# Nanobody edits at the surface of a helix-turn-helix DNA binding domain protein

The target is a helix-turn-helix DNA binding domain protein.

Target sequence: MSAPVALEDLGWKDDAVEKIISLSHAQLIFSADDLAREMRKPPHPNMVGAAFTAARAAGHIRPIGYQTSTTKSRNGGVIRSWTRCTKKAGTS

Starting nanobody, numbered sequentially along the chain: QLQLVESGGGLVQAGGSLRLSCTASGSVAQMGWFRQGPGKEREFVAVIITSSGEKYYVDSVKGRFTISRDNAKNTLYLQMNSLKSEDTAVYYCAANTKGRNARIYWGKGTRVTVSS

All structures and effects on binding described here are predicted by computation, not measured.

## The binder surface around target L28 and I29

The first design changes the binder from Q to M at position 30 and G to Y at position 32, and is a far poorer predicted binder than the start. Binder Q30 originally lies against target L28 and hydrogen bonds to the backbone of L28 and I29, while binder G32 just grazes L28. The edited nanobody cannot be placed reliably on the target. Methionine lacks the amide that makes those bonds, and tyrosine may crowd L28. The start remains the template, the best design so far and the one that receives the next edits.

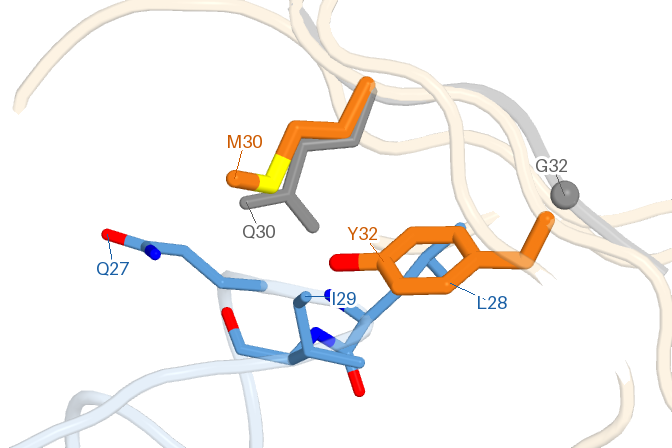
Q to M at position 30 and G to Y at position 32, overlaid on the earlier pose, with old side chains gray, new ones orange and target Q27, L28 and I29 blue. Only one of the repeated predictions is pictured each time, with dashes for its possible hydrogen bonds; a bond that most other predictions lack is treated as absent in the text.

Q to H at position 30 with A to I at position 95 also gives a much poorer predicted binder. No dependable complex emerges. Histidine may not reach the target backbone as glutamine does, and isoleucine adds bulk where binder A95 only brushes target L28. Either edit could be responsible.

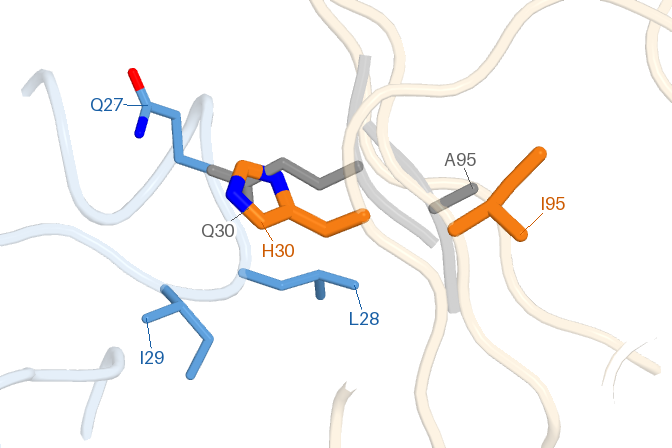
Q to H at position 30 and A to I at position 95, with target Q27, L28 and I29.

## The binder loop along target H25 to L28

E to Q at position 54 and A to S at position 102 make a better predicted binder, which becomes the template. Where A102 only skims target H25 and A26, the S102 hydroxyl bonds to the A26 backbone. Position 54 stays peripheral, trading a faint contact with target T70 for one with Y66. Elsewhere, binder Q30 settles against target I29, and binder Y56 meets target I64 and hydrogen bonds to S81. The new bonds plausibly help, though neither edit is tested alone.

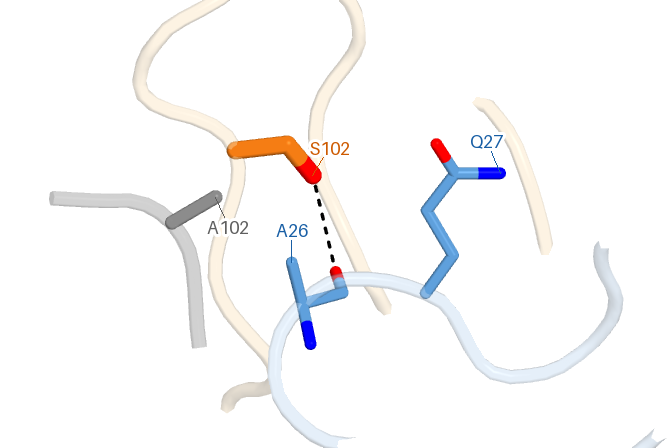
A to S at position 102, with target A26 and Q27.

With M to L at position 31 and S to M at position 102, the design is a poorer predicted binder. Either residue at position 31 makes only marginal contact with target L28. M102 rests against target Q27 but gives up the bond to A26, and binder Y56 loses its bond to target S81. The new nonpolar contact apparently does not make up for these losses.

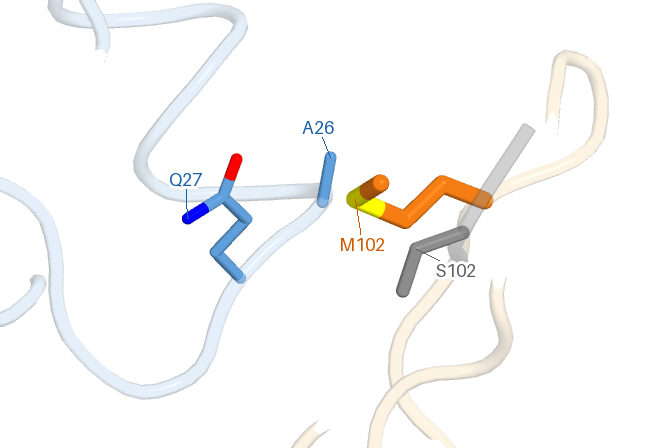
S to M at position 102, with target A26 and Q27.

A to G at position 94 and N to R at position 96 yield a far poorer predicted binder, with no reliable placement. In the template, A94 touches target L28, and N96 lies along target Q27 while bonding to the L28 backbone. Glycine removes a methyl group from beside the leucine, and arginine is probably too long to reproduce the bond.

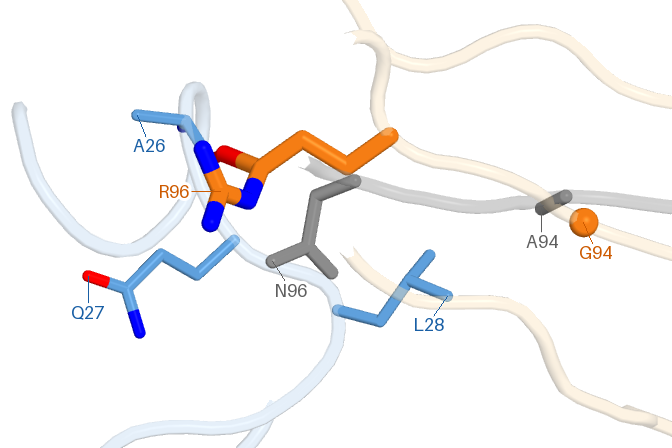
A to G at position 94 and N to R at position 96, with target A26, Q27 and L28.

The design carrying G to W at position 32 and I to M at position 104 is likewise a much poorer predicted binder, and its position on the target is uncertain. Template I104 spans target H25 through L28. Flexible methionine may fit that stretch less well, while tryptophan may fill space that L28 needs.

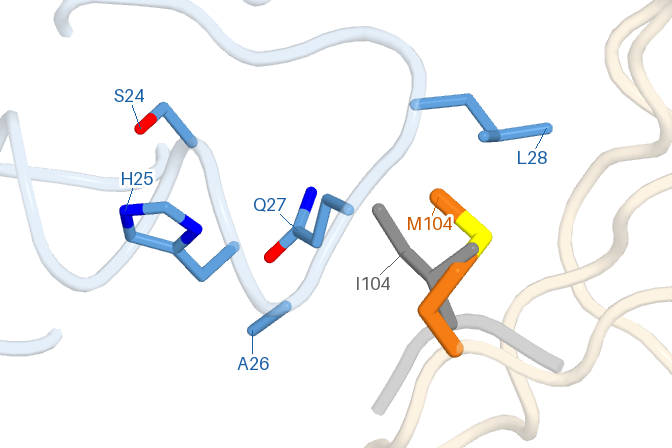
I to M at position 104, overlaid on the earlier pose, with target S24 through L28.

Combining Q to F at position 30 with N to Y at position 96 produces a far poorer predicted binder that lacks a trustworthy pose. Both original amides hydrogen bond to the target backbone at L28, and Q30 also at I29. Phenylalanine cannot make such bonds, and the tyrosine hydroxyl probably sits too far out.

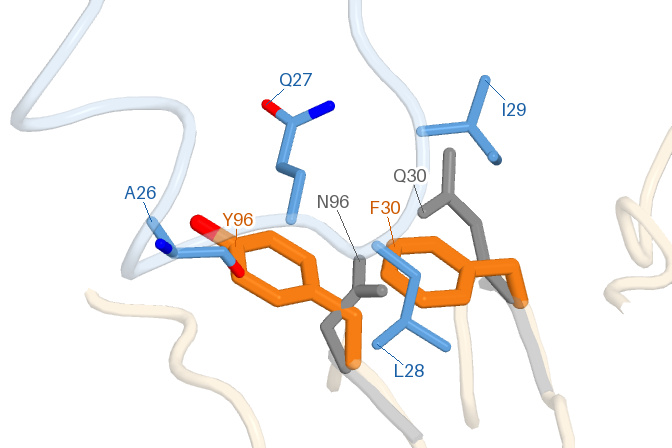
Q to F at position 30 and N to Y at position 96, overlaid on the earlier pose, with target A26 through I29.

N to F at position 96 and I to E at position 104 again give a much poorer predicted binder, without a well-defined complex. The first edit removes the amide that bonds to the target L28 backbone. The second puts a charge where isoleucine covers that leucine, and burying it would probably be costly.

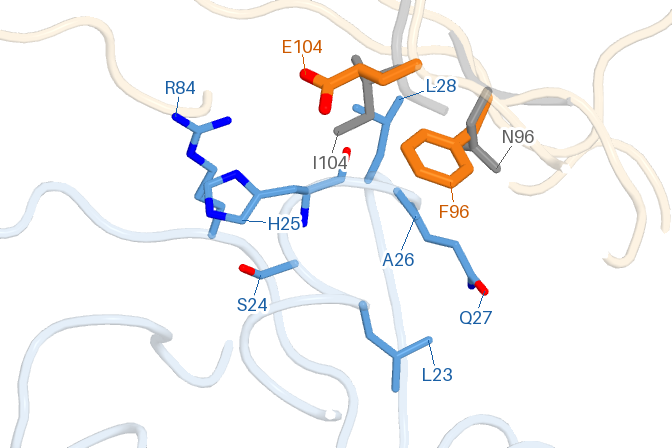
N to F at position 96 and I to E at position 104, overlaid on the earlier pose, with target L23 through L28 and R84.

After S to A at position 102 and R to K at position 103, the nanobody is a poorer predicted binder. Alanine loses the bond to the target A26 backbone, while position 103 remains at the fringe of A26. Binder I49 also loses contact with target I29. The result supports a role for the serine hydroxyl without isolating it.

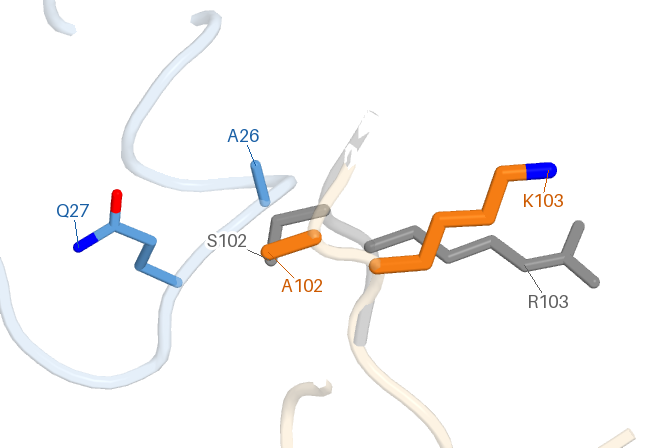
S to A at position 102 and R to K at position 103, with target A26 and Q27.

## The binder face over target I29 and the strands

I to V at position 49 with K to R at position 98 gives a better predicted binder, and both edits are carried forward. The shorter V49 gives up contact with target I29, and neither residue at position 98 touches the target consistently. Binder F34 gains contact with target R84, but the contacts do not clearly explain the improvement.

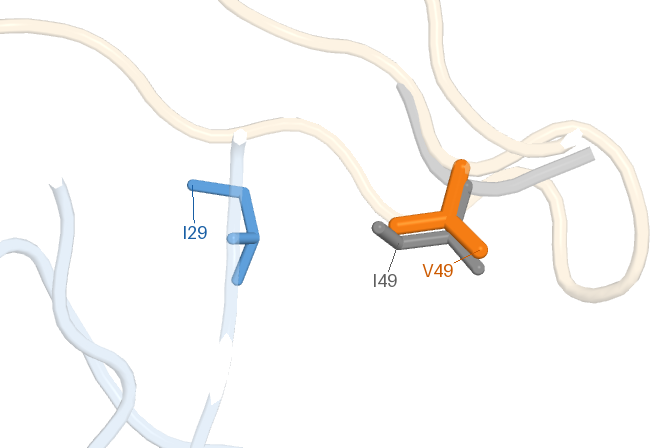
I to V at position 49, with target I29.

G to A at position 32 and Y to H at position 56 make a far poorer predicted binder. A32 now presses against target L28. H56 keeps the bond to target S81 and reaches Y66, but leaves I29. Binder F34, F44 and V47 lose contact with target R84, T83 and L28, respectively. Even a methyl group at position 32 may shift the leucine, and the smaller, more polar ring may cover the hydrophobic patch less well.

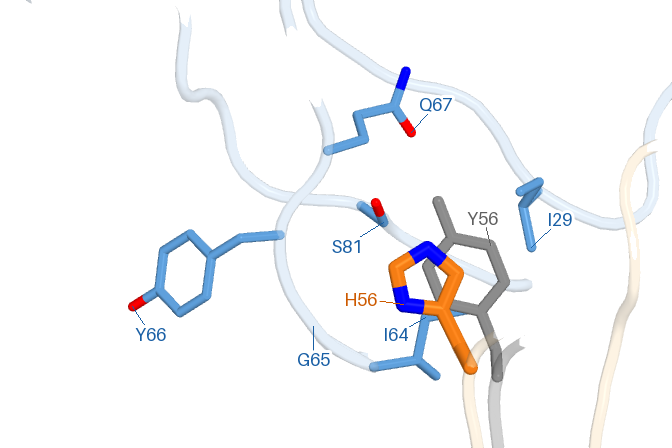
Y to H at position 56, with target I29, I64 through Q67 and S81.

Y to F at position 56 and I to F at position 104 also result in a much poorer predicted binder. F56 stays against target I29 and I64 but has no hydroxyl to bond with S81. F104 keeps the isoleucine's contacts and adds target R84, while binder Q30 no longer lies against target I29. The missing bond, the larger ring at position 104, or both may account for the decline.

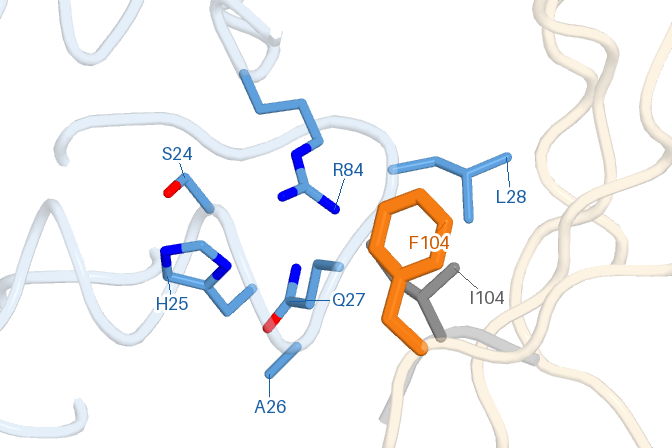
I to F at position 104, with target S24 through L28 and R84.

## Contacts around target Q27 and S81

With N to D at position 96 and R to K at position 103, the design is a better predicted binder and becomes the template. Aspartate, similar in size to asparagine, preserves the contact with target Q27 and the bond to the L28 backbone. K103 stays marginal. Binder R98 now lies against Q27 and the binder G99 backbone bonds to it, although binder Q30 loses its bond to L28. The edits may settle this loop more closely around Q27.

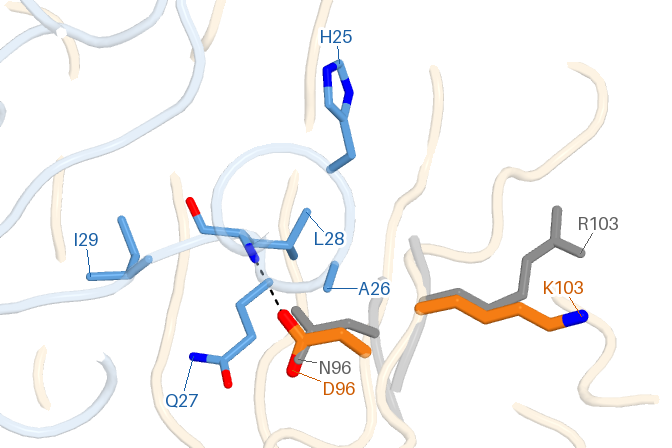
N to D at position 96 and R to K at position 103, with target H25 through I29.

Y to S at position 56 and D to W at position 96 yield a far poorer predicted binder that cannot be positioned with confidence. Serine is probably too small to replace a ring spanning target I29, I64, G65 and S81. Tryptophan, like the other large residues tried at position 96, seems ill suited to the close approach to the L28 backbone.

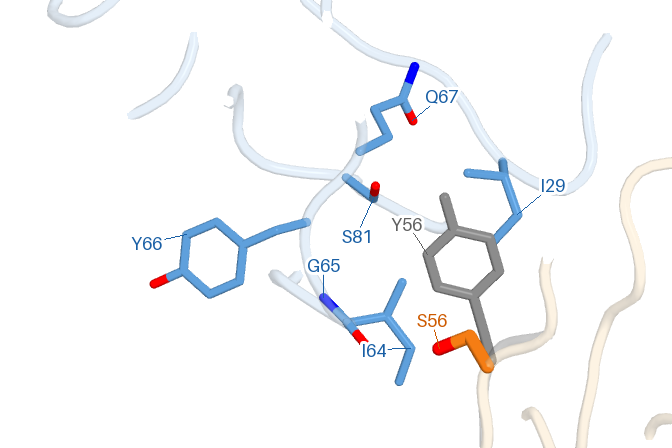
Y to S at position 56, overlaid on the earlier pose, with target I29, I64 through Q67 and S81.

Pairing Y to T at position 56 with I to W at position 104 gives a poorer predicted binder. W104 bonds to the backbone of target S24 and Q27 and extends to R84 and T86. T56, however, retains only target I64, and binder F34, E41 and F44 each lose contact with part of the target. These losses appear to outweigh whatever tryptophan adds.

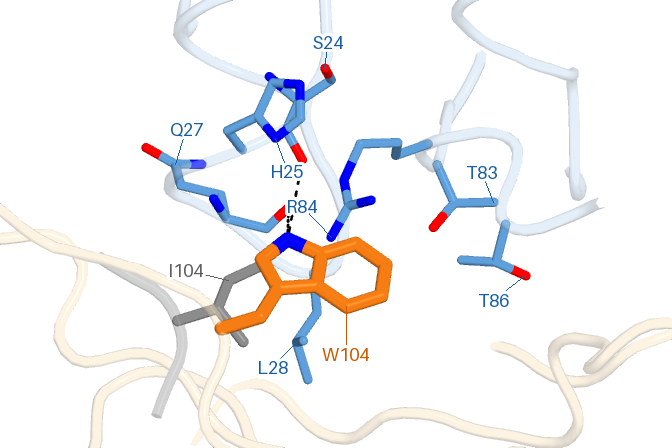
I to W at position 104, with target S24, H25, Q27, L28, T83, R84 and T86.

M to I at position 31 and G to W at position 99 leave predicted binding about the same, and the template is retained. Position 31 still only grazes target L28. W99 loses the backbone bond that glycine makes to target Q27 and finds no lasting contact, suggesting that this bond is dispensable.

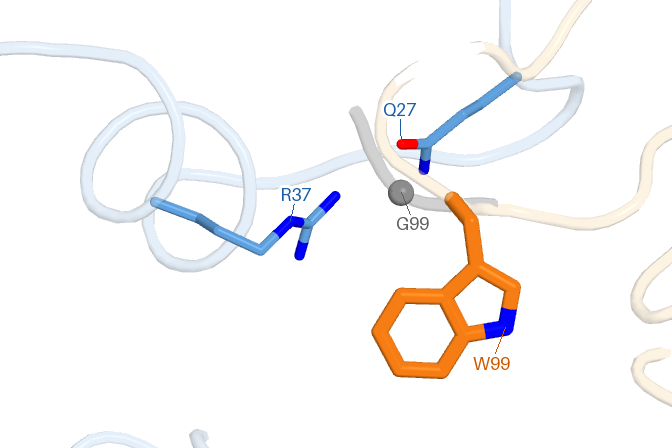
G to W at position 99, with target Q27 and R37.

## The whole interface

The best design is the last template, a far better predicted binder than the start, with a confidently modelled interface. It carries I to V at position 49, E to Q at 54, N to D at 96, K to R at 98, A to S at 102 and R to K at 103.

Final sequence: QLQLVESGGGLVQAGGSLRLSCTASGSVAQMGWFRQGPGKEREFVAVIVTSSGQKYYVDSVKGRFTISRDNAKNTLYLQMNSLKSEDTAVYYCAADTRGRNSKIYWGKGTRVTVSS

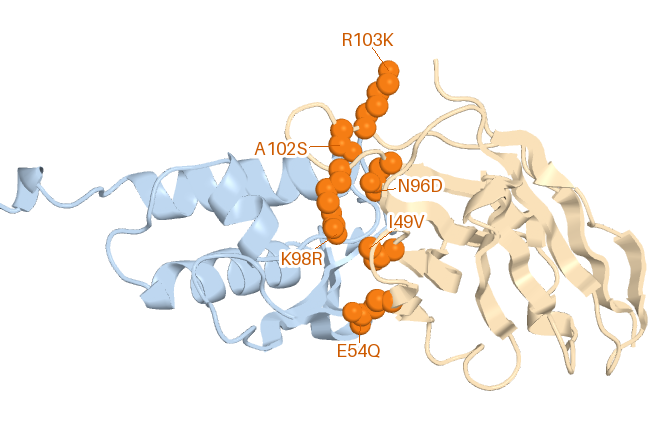
The final complex, with the target pale blue, the binder pale orange and side chains that differ from the start as orange spheres.

The predictions favor a binder that surrounds target L28 with aliphatic side chains at V47, A94 and I104, and leaves room at G32. They favor polar groups that meet the target backbone: Q30 at I29, a short D or N at position 96 at L28, and S102 at A26. Over target I29 and I64 they favor the aromatic rings of F44 and Y56, with the tyrosine also bonding to S81.

Because the edits come in pairs, these preferences are inferences. The predictions argue against adding bulk at positions 32 and 96, replacing Q30 or Y56, and removing the hydroxyl at position 102. Larger rings at position 104 reach more of the target, but give no better predicted binder in the combinations tried.